Scientist: An arginine sits on a strand at the binding site of our target, an ADF-H domain-containing protein from Naegleria.

The target sequence is: MSNIEEALKKLFSHKDDTKSVVFEWDHKNKVAIITHEGVNGLDDVRAHLDASKVMLALFAVKSIDKDDSVETQRTYYVQLPFVGVNVKPLLRRDLNSLRNAITNAVKSGLNVHVTMEITSVEDIKVDELEKRLLNACGSHKPKGFQW

The starting nanobody is: QVQLVESGGGLVQAGGSLRLSCAASGNIYNILTMGWYRQTPGSQRELVATIGGPGSPDAGNTNYVDSVKGRFTISGDNAKNTVYLQMSSLKPEDTAVYYCNLTTFDPPLGAYDEYWGQGTQVTVSS

Co-folded model of the target and the binder:
């Protein structure tokens, strides 16, 4: 099992504390490499995006819904393809290579619920992510998300 | 909508026994884990016992916190979506609110759900 496959397995596991994984593309060697694995979800992603790199961040976020008799928590997965503003134009296509490498490493049925392409950390707006997550929920609309 | 109905708590003397039940109903699929947690005022919920659900590779496997081993037994009735906690040789330290917990996987959405009941009070007098 590759280190990429192992990191993704941890992220998508309900038993593991891993809540974020950040990848970058190594253009010279034509491989994806792990930049970060962490337990802080979006906060880890914000801290590890580099404007000079082509990157892909994945993280978990929980919705919380409290009814009279039960509290429900649901884990969603967000994917942020990232092309930093200082990346040379010819290298921007590396994002496709990175996305394919990560997609091919995940063969099982776990889904990414939201994908949002970004070019800077400032593009990560929680209210926009919540709108997209709510659209992905279908008829099950949680009252809020835990960021 | 999933519902969890906890029962079986109450007041009991030290050395006594209680059996907690948690019945799950509603649109439930792929139960991965069922369990009991407990909480005293001012503390975080702590694990008491878990049992692997029928949707898990760990189906039927149990896990206990050390302080209850040999005294508590968790079991499940998958036909009724019910989990039980048989508590024996109860001690005043076991006094807490006991919460039922259920973890499921929703294949259409591809997401994990955790459900928590409202809790049932167990009070062990010395």
């Amino acid at each position: 099992m590759s280190n990429i496959e192992e990191a993704l397995k941890k992220l998508f596991s309900h038993k593991d504390d891993t809540k974020s994984v950040v990848f970058e593309w190594d253009h010279k060697n034509k491989v994806a490499i792990i930049t970060h694995e962490g337990v802080n979800g979006l906060d880890d992603v914000r801290a590890h995006l580099d404007a000079s790199k082509v990157m892909l961040a994945l993280f978990a976020v929980k919705s919380i819904d409290k009814d009279d008799s039960v509290e429900t928590q649901r884990t969603y997965y967000v994917q942020l393809p990232f092309v930093g503003v200082n990346v040379k134009p010819l290298l921007r296509r590396d994002l496709n290579s990175l996305r394919n490498a990560i997609t091919n490493a995940v063969k099982s049925g776990l889904n990414v619920h939201v994908t949002m392409e970004i070019t800077s950390v400032e593009d990560i707006k929680v209210d926009e992510l919540e709108k997209r997550l709510l659209n992905a929920c279908g008829s099950h609309k949680p009252k809020g998300f835990q960021w | 909508q999933v519902q969890l109905v906890e029962s079986g708590g109450g007041l009991v003397q030290a050395g006594g026994s209680l059996r907690l039940s948690c019945a799950a109903s509603g649109n439930i699929y792929n139960i991965l884990t069922m369990g009991w947690y407990r909480q005293t005022p001012g503390s975080q919920r702590e694990l008491v016992a878990t049992i692997g659900g029928p949707g898990s590779p760990d189906a039927g496997n149990t896990n206990y916190v050390d302080s209850v081993k040999g005294r508590f037994t968790i079991s499940g009735d998958n036909a009724k979506n019910t989990v039980y906690l048989q508590m024996s040789s109860l001690k005043p330290e076991d006094t807490a609110v006991y919460y039922c917990n259920l973890t499921t996987f929703d294949p259409p959405l591809g997401a994990y759900d955790e459900y928590w009941g409202q809790g049932t009070q167990v009070t062990v007098s010395s």

How do they meet?

Colleague: Every structure and binding outcome here is computed, not measured. Numbering runs sequentially along each chain, without an antibody scheme. That arginine, target R74, forms salt bridges with D106 and D113 in the binder's CDR3 loop. Binder residues 112, 114 and 116 pair backbone to backbone with target T75, Q73 and E71. Each candidate mutates the parent, meaning the best binder so far.

Scientist: What about D106T, Y112L and D113Y in CDR3? Both aspartates pair with target R74, while Y112 rests against target H14 and hydrogen-bonds to the backbone of target F12.

Colleague: Predicted binding is much weaker, and no reliable pose emerges. Lost charge pairing or altered shape could be responsible, but this candidate cannot separate the mutations.

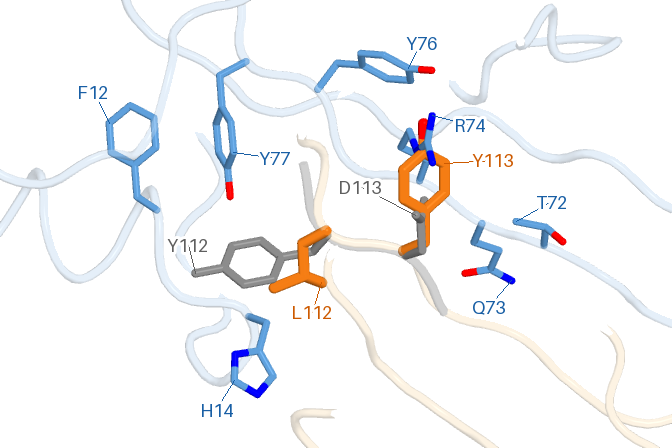
Y112L and D113Y on the parent's pose near target F12, H14 and R74, with old side chains gray, new ones orange and target residues blue. In every panel, a dashed line is a polar contact in that particular model; the text goes by what most predictions agree on, which may be fewer bonds.

Scientist: And L109M? This CDR3 leucine touches target R74, Y76 and C137.

Colleague: Predicted affinity rises, making this the parent. Methionine keeps the R74 contact and a backbone hydrogen bond to target H113. Its flexibility may ease the fit, though the contacts don't explain the gain.

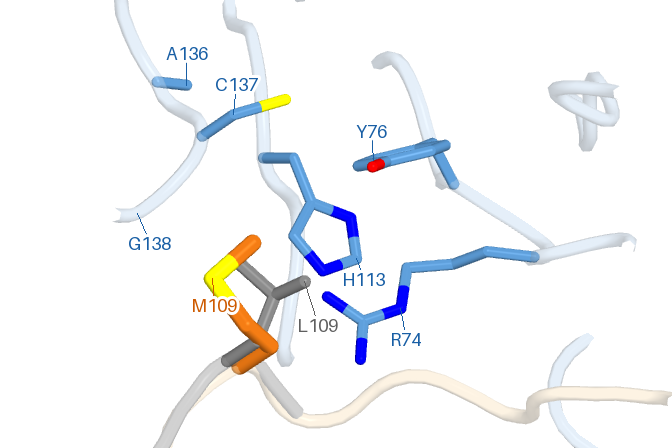
L109M beside target R74, Y76, H113 and C137.

Scientist: How about Y29N, D58E and Y112F? Y29 in CDR1 has no steady partner, D58 in CDR2 pairs with target K15, and Y112 meets target F12 and H14.

Colleague: The set is predicted to be harmless, without a gain, so the parent stays. N29 remains unengaged and E58 keeps the salt bridge. F112 loses the hydrogen bond to F12 but lies against both F12 and H14, suggesting that the ring matters more than its hydroxyl.

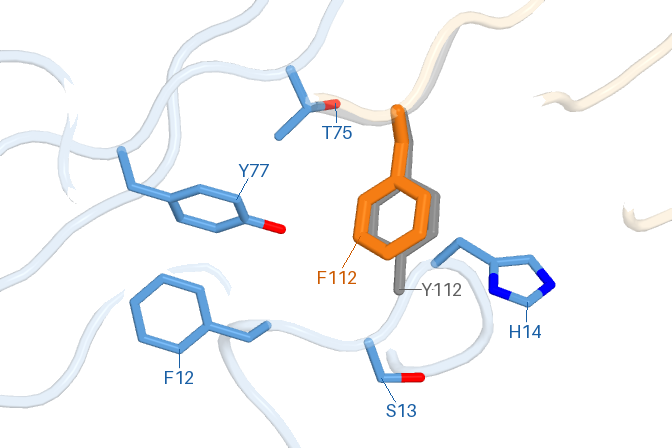
Y112F beside target F12, H14 and T75.

Scientist: What does L32Y do? That CDR1 leucine leans on target H14.

Colleague: Predicted affinity falls sharply, so leucine stays. Tyrosine still touches H14, leaving the drop unexplained. Perhaps a rigid ring fits here less well than a branched aliphatic side chain.

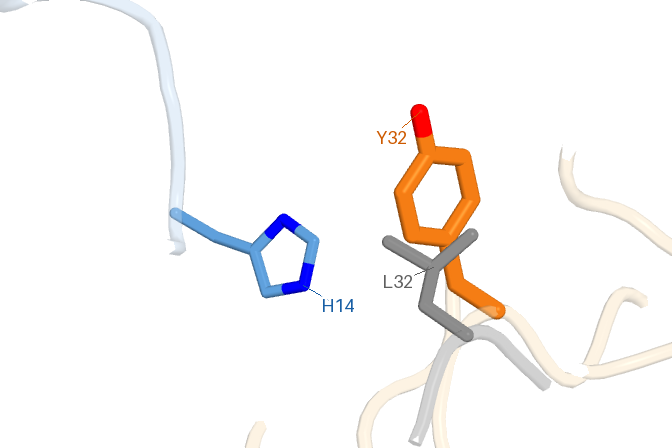
L32Y beside target H14.

Scientist: And D113Y alone, replacing an aspartate that lies against target R74 and pairs with its charge?

Colleague: It is predicted to be very harmful, with no dependable pose. Either the missing charge or the added bulk could account for that.

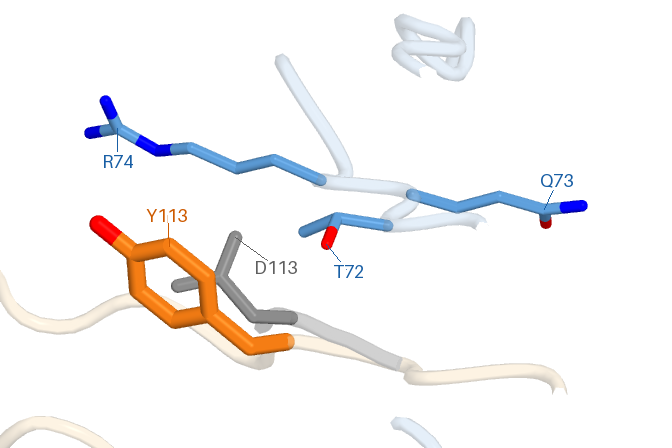
D113Y near target T72, Q73 and R74.

Scientist: Take D113A, E114Q and Y115F in CDR3. The original residues contact target R74, K62, and V70 with T72, respectively.

Colleague: Predicted binding is about the same, and the parent stands. A113 only grazes target Q73 and R74. Q114 loses the K62 salt bridge but keeps its backbone pairing, F115 keeps tyrosine's contacts, and binder A111 now meets target Y76. Both salt bridges seem dispensable here, which points to bulk as the trouble with D113Y.

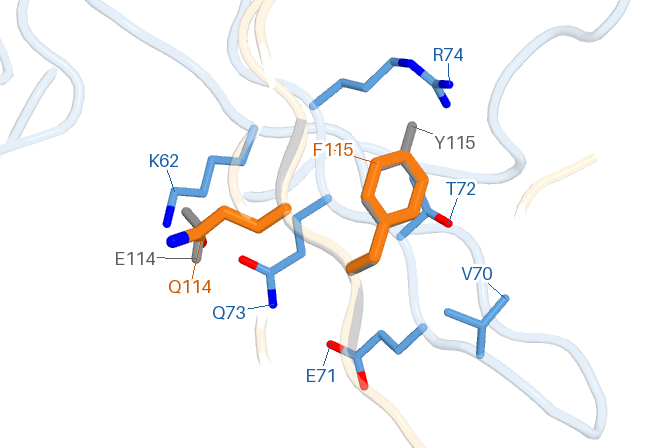
E114Q and Y115F near target K62, V70, T72 and Q73.

Scientist: What of L32W with D113T, where leucine touches target H14 and aspartate pairs with target R74?

Colleague: Predicted binding is weaker, so neither is kept. W32 still meets H14, T113 hydrogen-bonds to R74, and binder W116 gains contact with target Q73. Given L32Y, the ring at 32 is a plausible cause, but it isn't isolated.

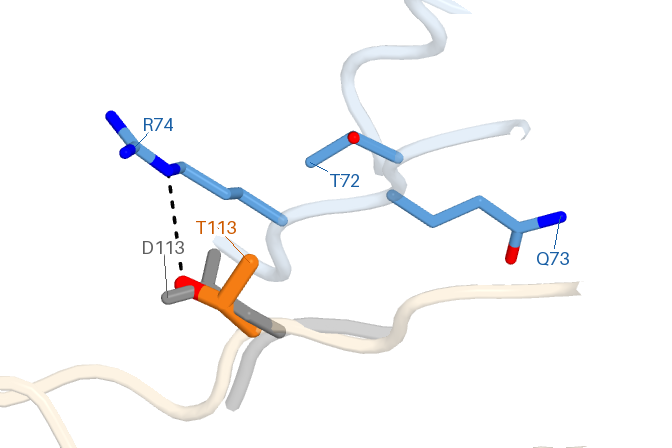
D113T beside target T72, Q73 and R74.

Scientist: And T103V? This CDR3 threonine also touches target H14.

Colleague: Predicted affinity holds level, leaving the parent in place. Valine keeps that contact, and binder F105 and Y112 now reach target L110. Valine and threonine have similar shapes, so the hydroxyl appears unnecessary.

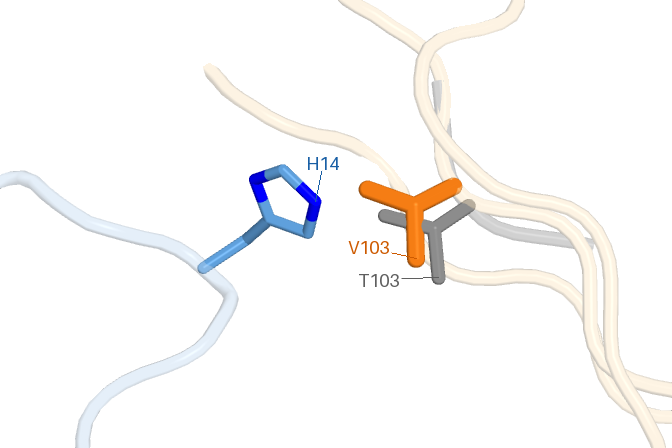
T103V beside target H14.

Scientist: How do G55S and E114N fare? G55 in CDR2 has no lasting contact, while E114 forms a salt bridge with target K62.

Colleague: They are predicted to be harmless, but aren't adopted. S55 finds no steady partner. N114 gives up the salt bridge and retains the backbone bond to target Q73, probably this position's more useful contribution.

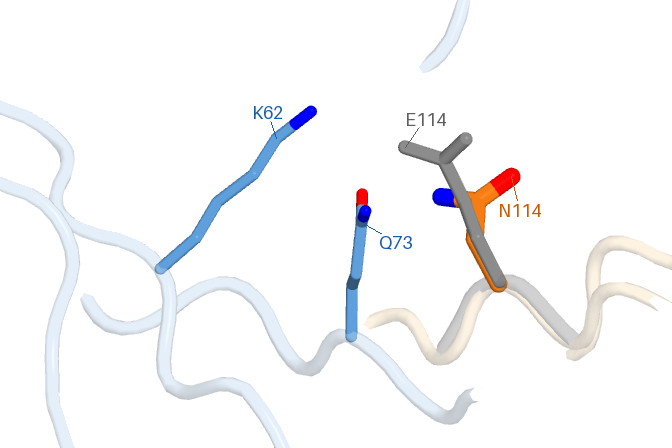
E114N near target K62 and Q73.

Scientist: What about G110D with Y112N? The CDR3 glycine brushes target N111 and H113, and the tyrosine engages target F12, H14 and T75.

Colleague: Predicted affinity falls steeply, and the binder cannot be placed with confidence. Removing the ring from H14 may be the cause, although the new aspartate could contribute.

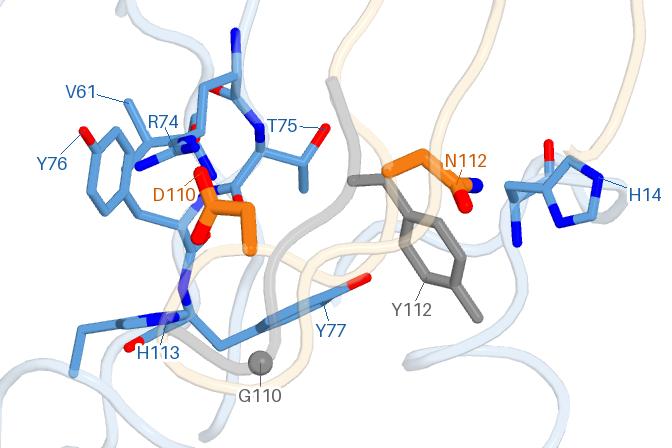
G110D and Y112N on the parent's pose near target H14, R74, T75 and H113.

Scientist: And M109Y with Y112D? The methionine contacts target R74 and H113, and the tyrosine ring lies against target H14.

Colleague: Together they are predicted to be very harmful, leaving no trustworthy pose. A small, charged aspartate seems a poor substitute for that ring, but M109Y's share is unknown.

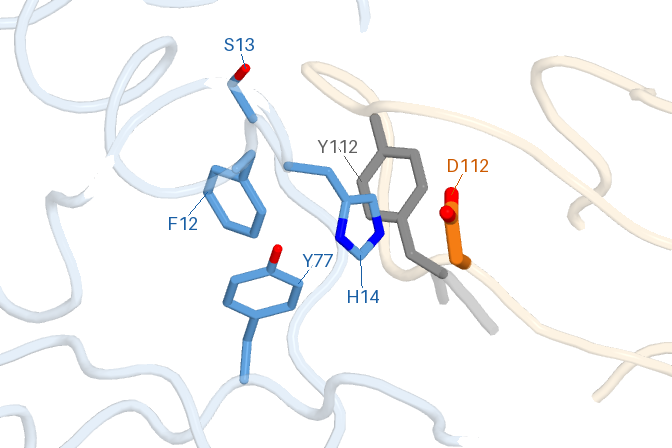
Y112D near target F12, H14 and Y77.

Scientist: Suppose T103V, G110H and E114N come together. Threonine touches target H14, glycine skims target N111 and H113, and glutamate bonds to target K62 and Q73.

Colleague: Predicted binding is stronger, and all three enter the parent. V103 keeps its H14 contact and N114 its backbone bond. H110 settles against N111, with a backbone hydrogen bond to H113. Since the other mutations looked neutral earlier, histidine's added surface may explain the gain, though a joint effect remains possible.

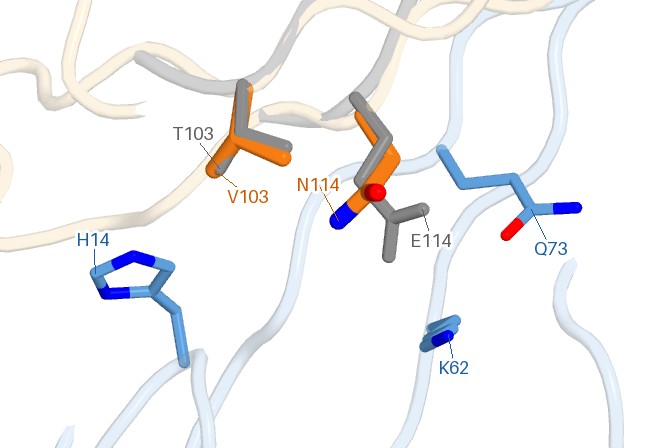
T103V and E114N near target H14, K62 and Q73.

Scientist: What does Y112D do alone? The tyrosine meets target H14 and the backbone of target F12 and T75.

Colleague: Predicted binding is far weaker, with no credible pose, so tyrosine stays. This isolates position 112. Aspartate could in principle keep the backbone pairing, so lost aromatic packing or the added charge is the likelier cause.

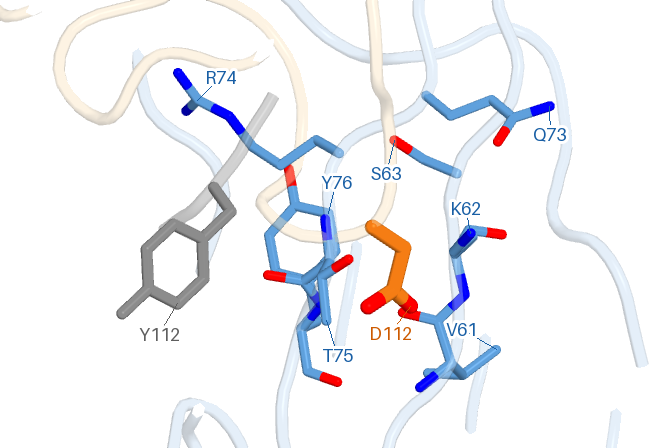
Y112D on the parent's pose near target Q73, R74, T75 and Y76.

Scientist: And Y115F by itself? That tyrosine covers target V70 and T72.

Colleague: Predicted affinity is essentially unchanged, as is the parent. Phenylalanine covers the same residues, suggesting that this patch needs no hydroxyl from the binder.

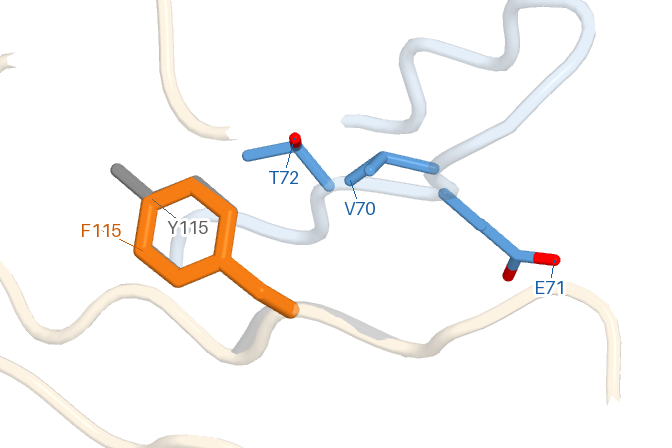
Y115F beside target V70, E71 and T72.

Scientist: How about Y29H with Y115M? Y29 lacks a stable contact, while Y115 sits on target V70 and T72.

Colleague: The pair is predicted to be helpful and is carried forward. H29 lightly brushes target R74, and M115 keeps both contacts. Binder D113 gains target T72, while hydrogen bonds from binder T33 to target H14 and binder Y112 to target F12 disappear. Methionine may mould better to the strand, but neither mutation can take sole credit.

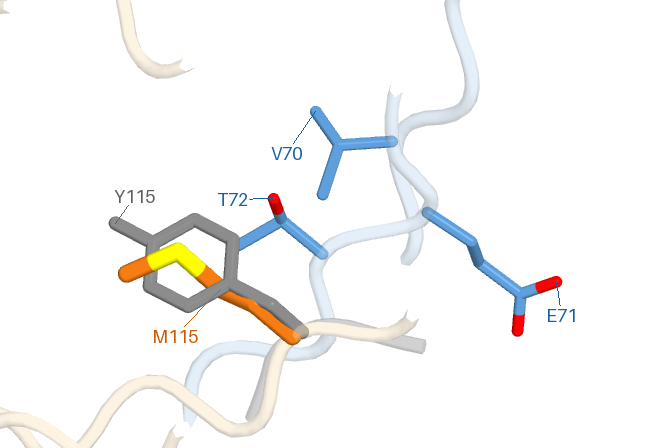
Y115M beside target V70, E71 and T72.

Scientist: Which design is best overall?

Colleague: The one carrying Y29H, T103V, L109M, G110H, E114N and Y115M. Its predicted binding is much stronger than the starting nanobody's, and its interface is modelled with confidence.

Its sequence is: QVQLVESGGGLVQAGGSLRLSCAASGNIHNILTMGWYRQTPGSQRELVATIGGPGSPDAGNTNYVDSVKGRFTISGDNAKNTVYLQMSSLKPEDTAVYYCNLVTFDPPMHAYDNMWGQGTQVTVSS

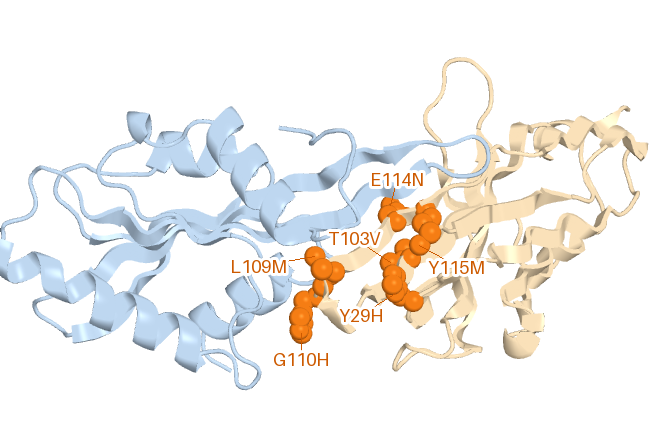
The whole final complex, with the target pale blue, the binder pale orange and side chains that differ from the start as orange spheres.

Scientist: So what does this target want from a binder?

Colleague: The predictions favor backbone pairing from binder 112, 114 and 116 along the target strand from E71 to T75. Around target H14, they favor an aromatic ring at binder 112, leucine at 32, and threonine or valine at 103. Binder D106 and D113 complement target R74, although 113 appears to accept alanine and 114 needs no charge. An acidic residue at binder 58 pairs with target K15.

They also favor methionine at binder 109 and, within the combinations seen, histidine at 110 against target N111 and methionine at 115 over target V70 and T72. Avoid aromatic rings at binder 32, a bulky ring at 113, and trading the ring at 112 for a small polar or charged side chain.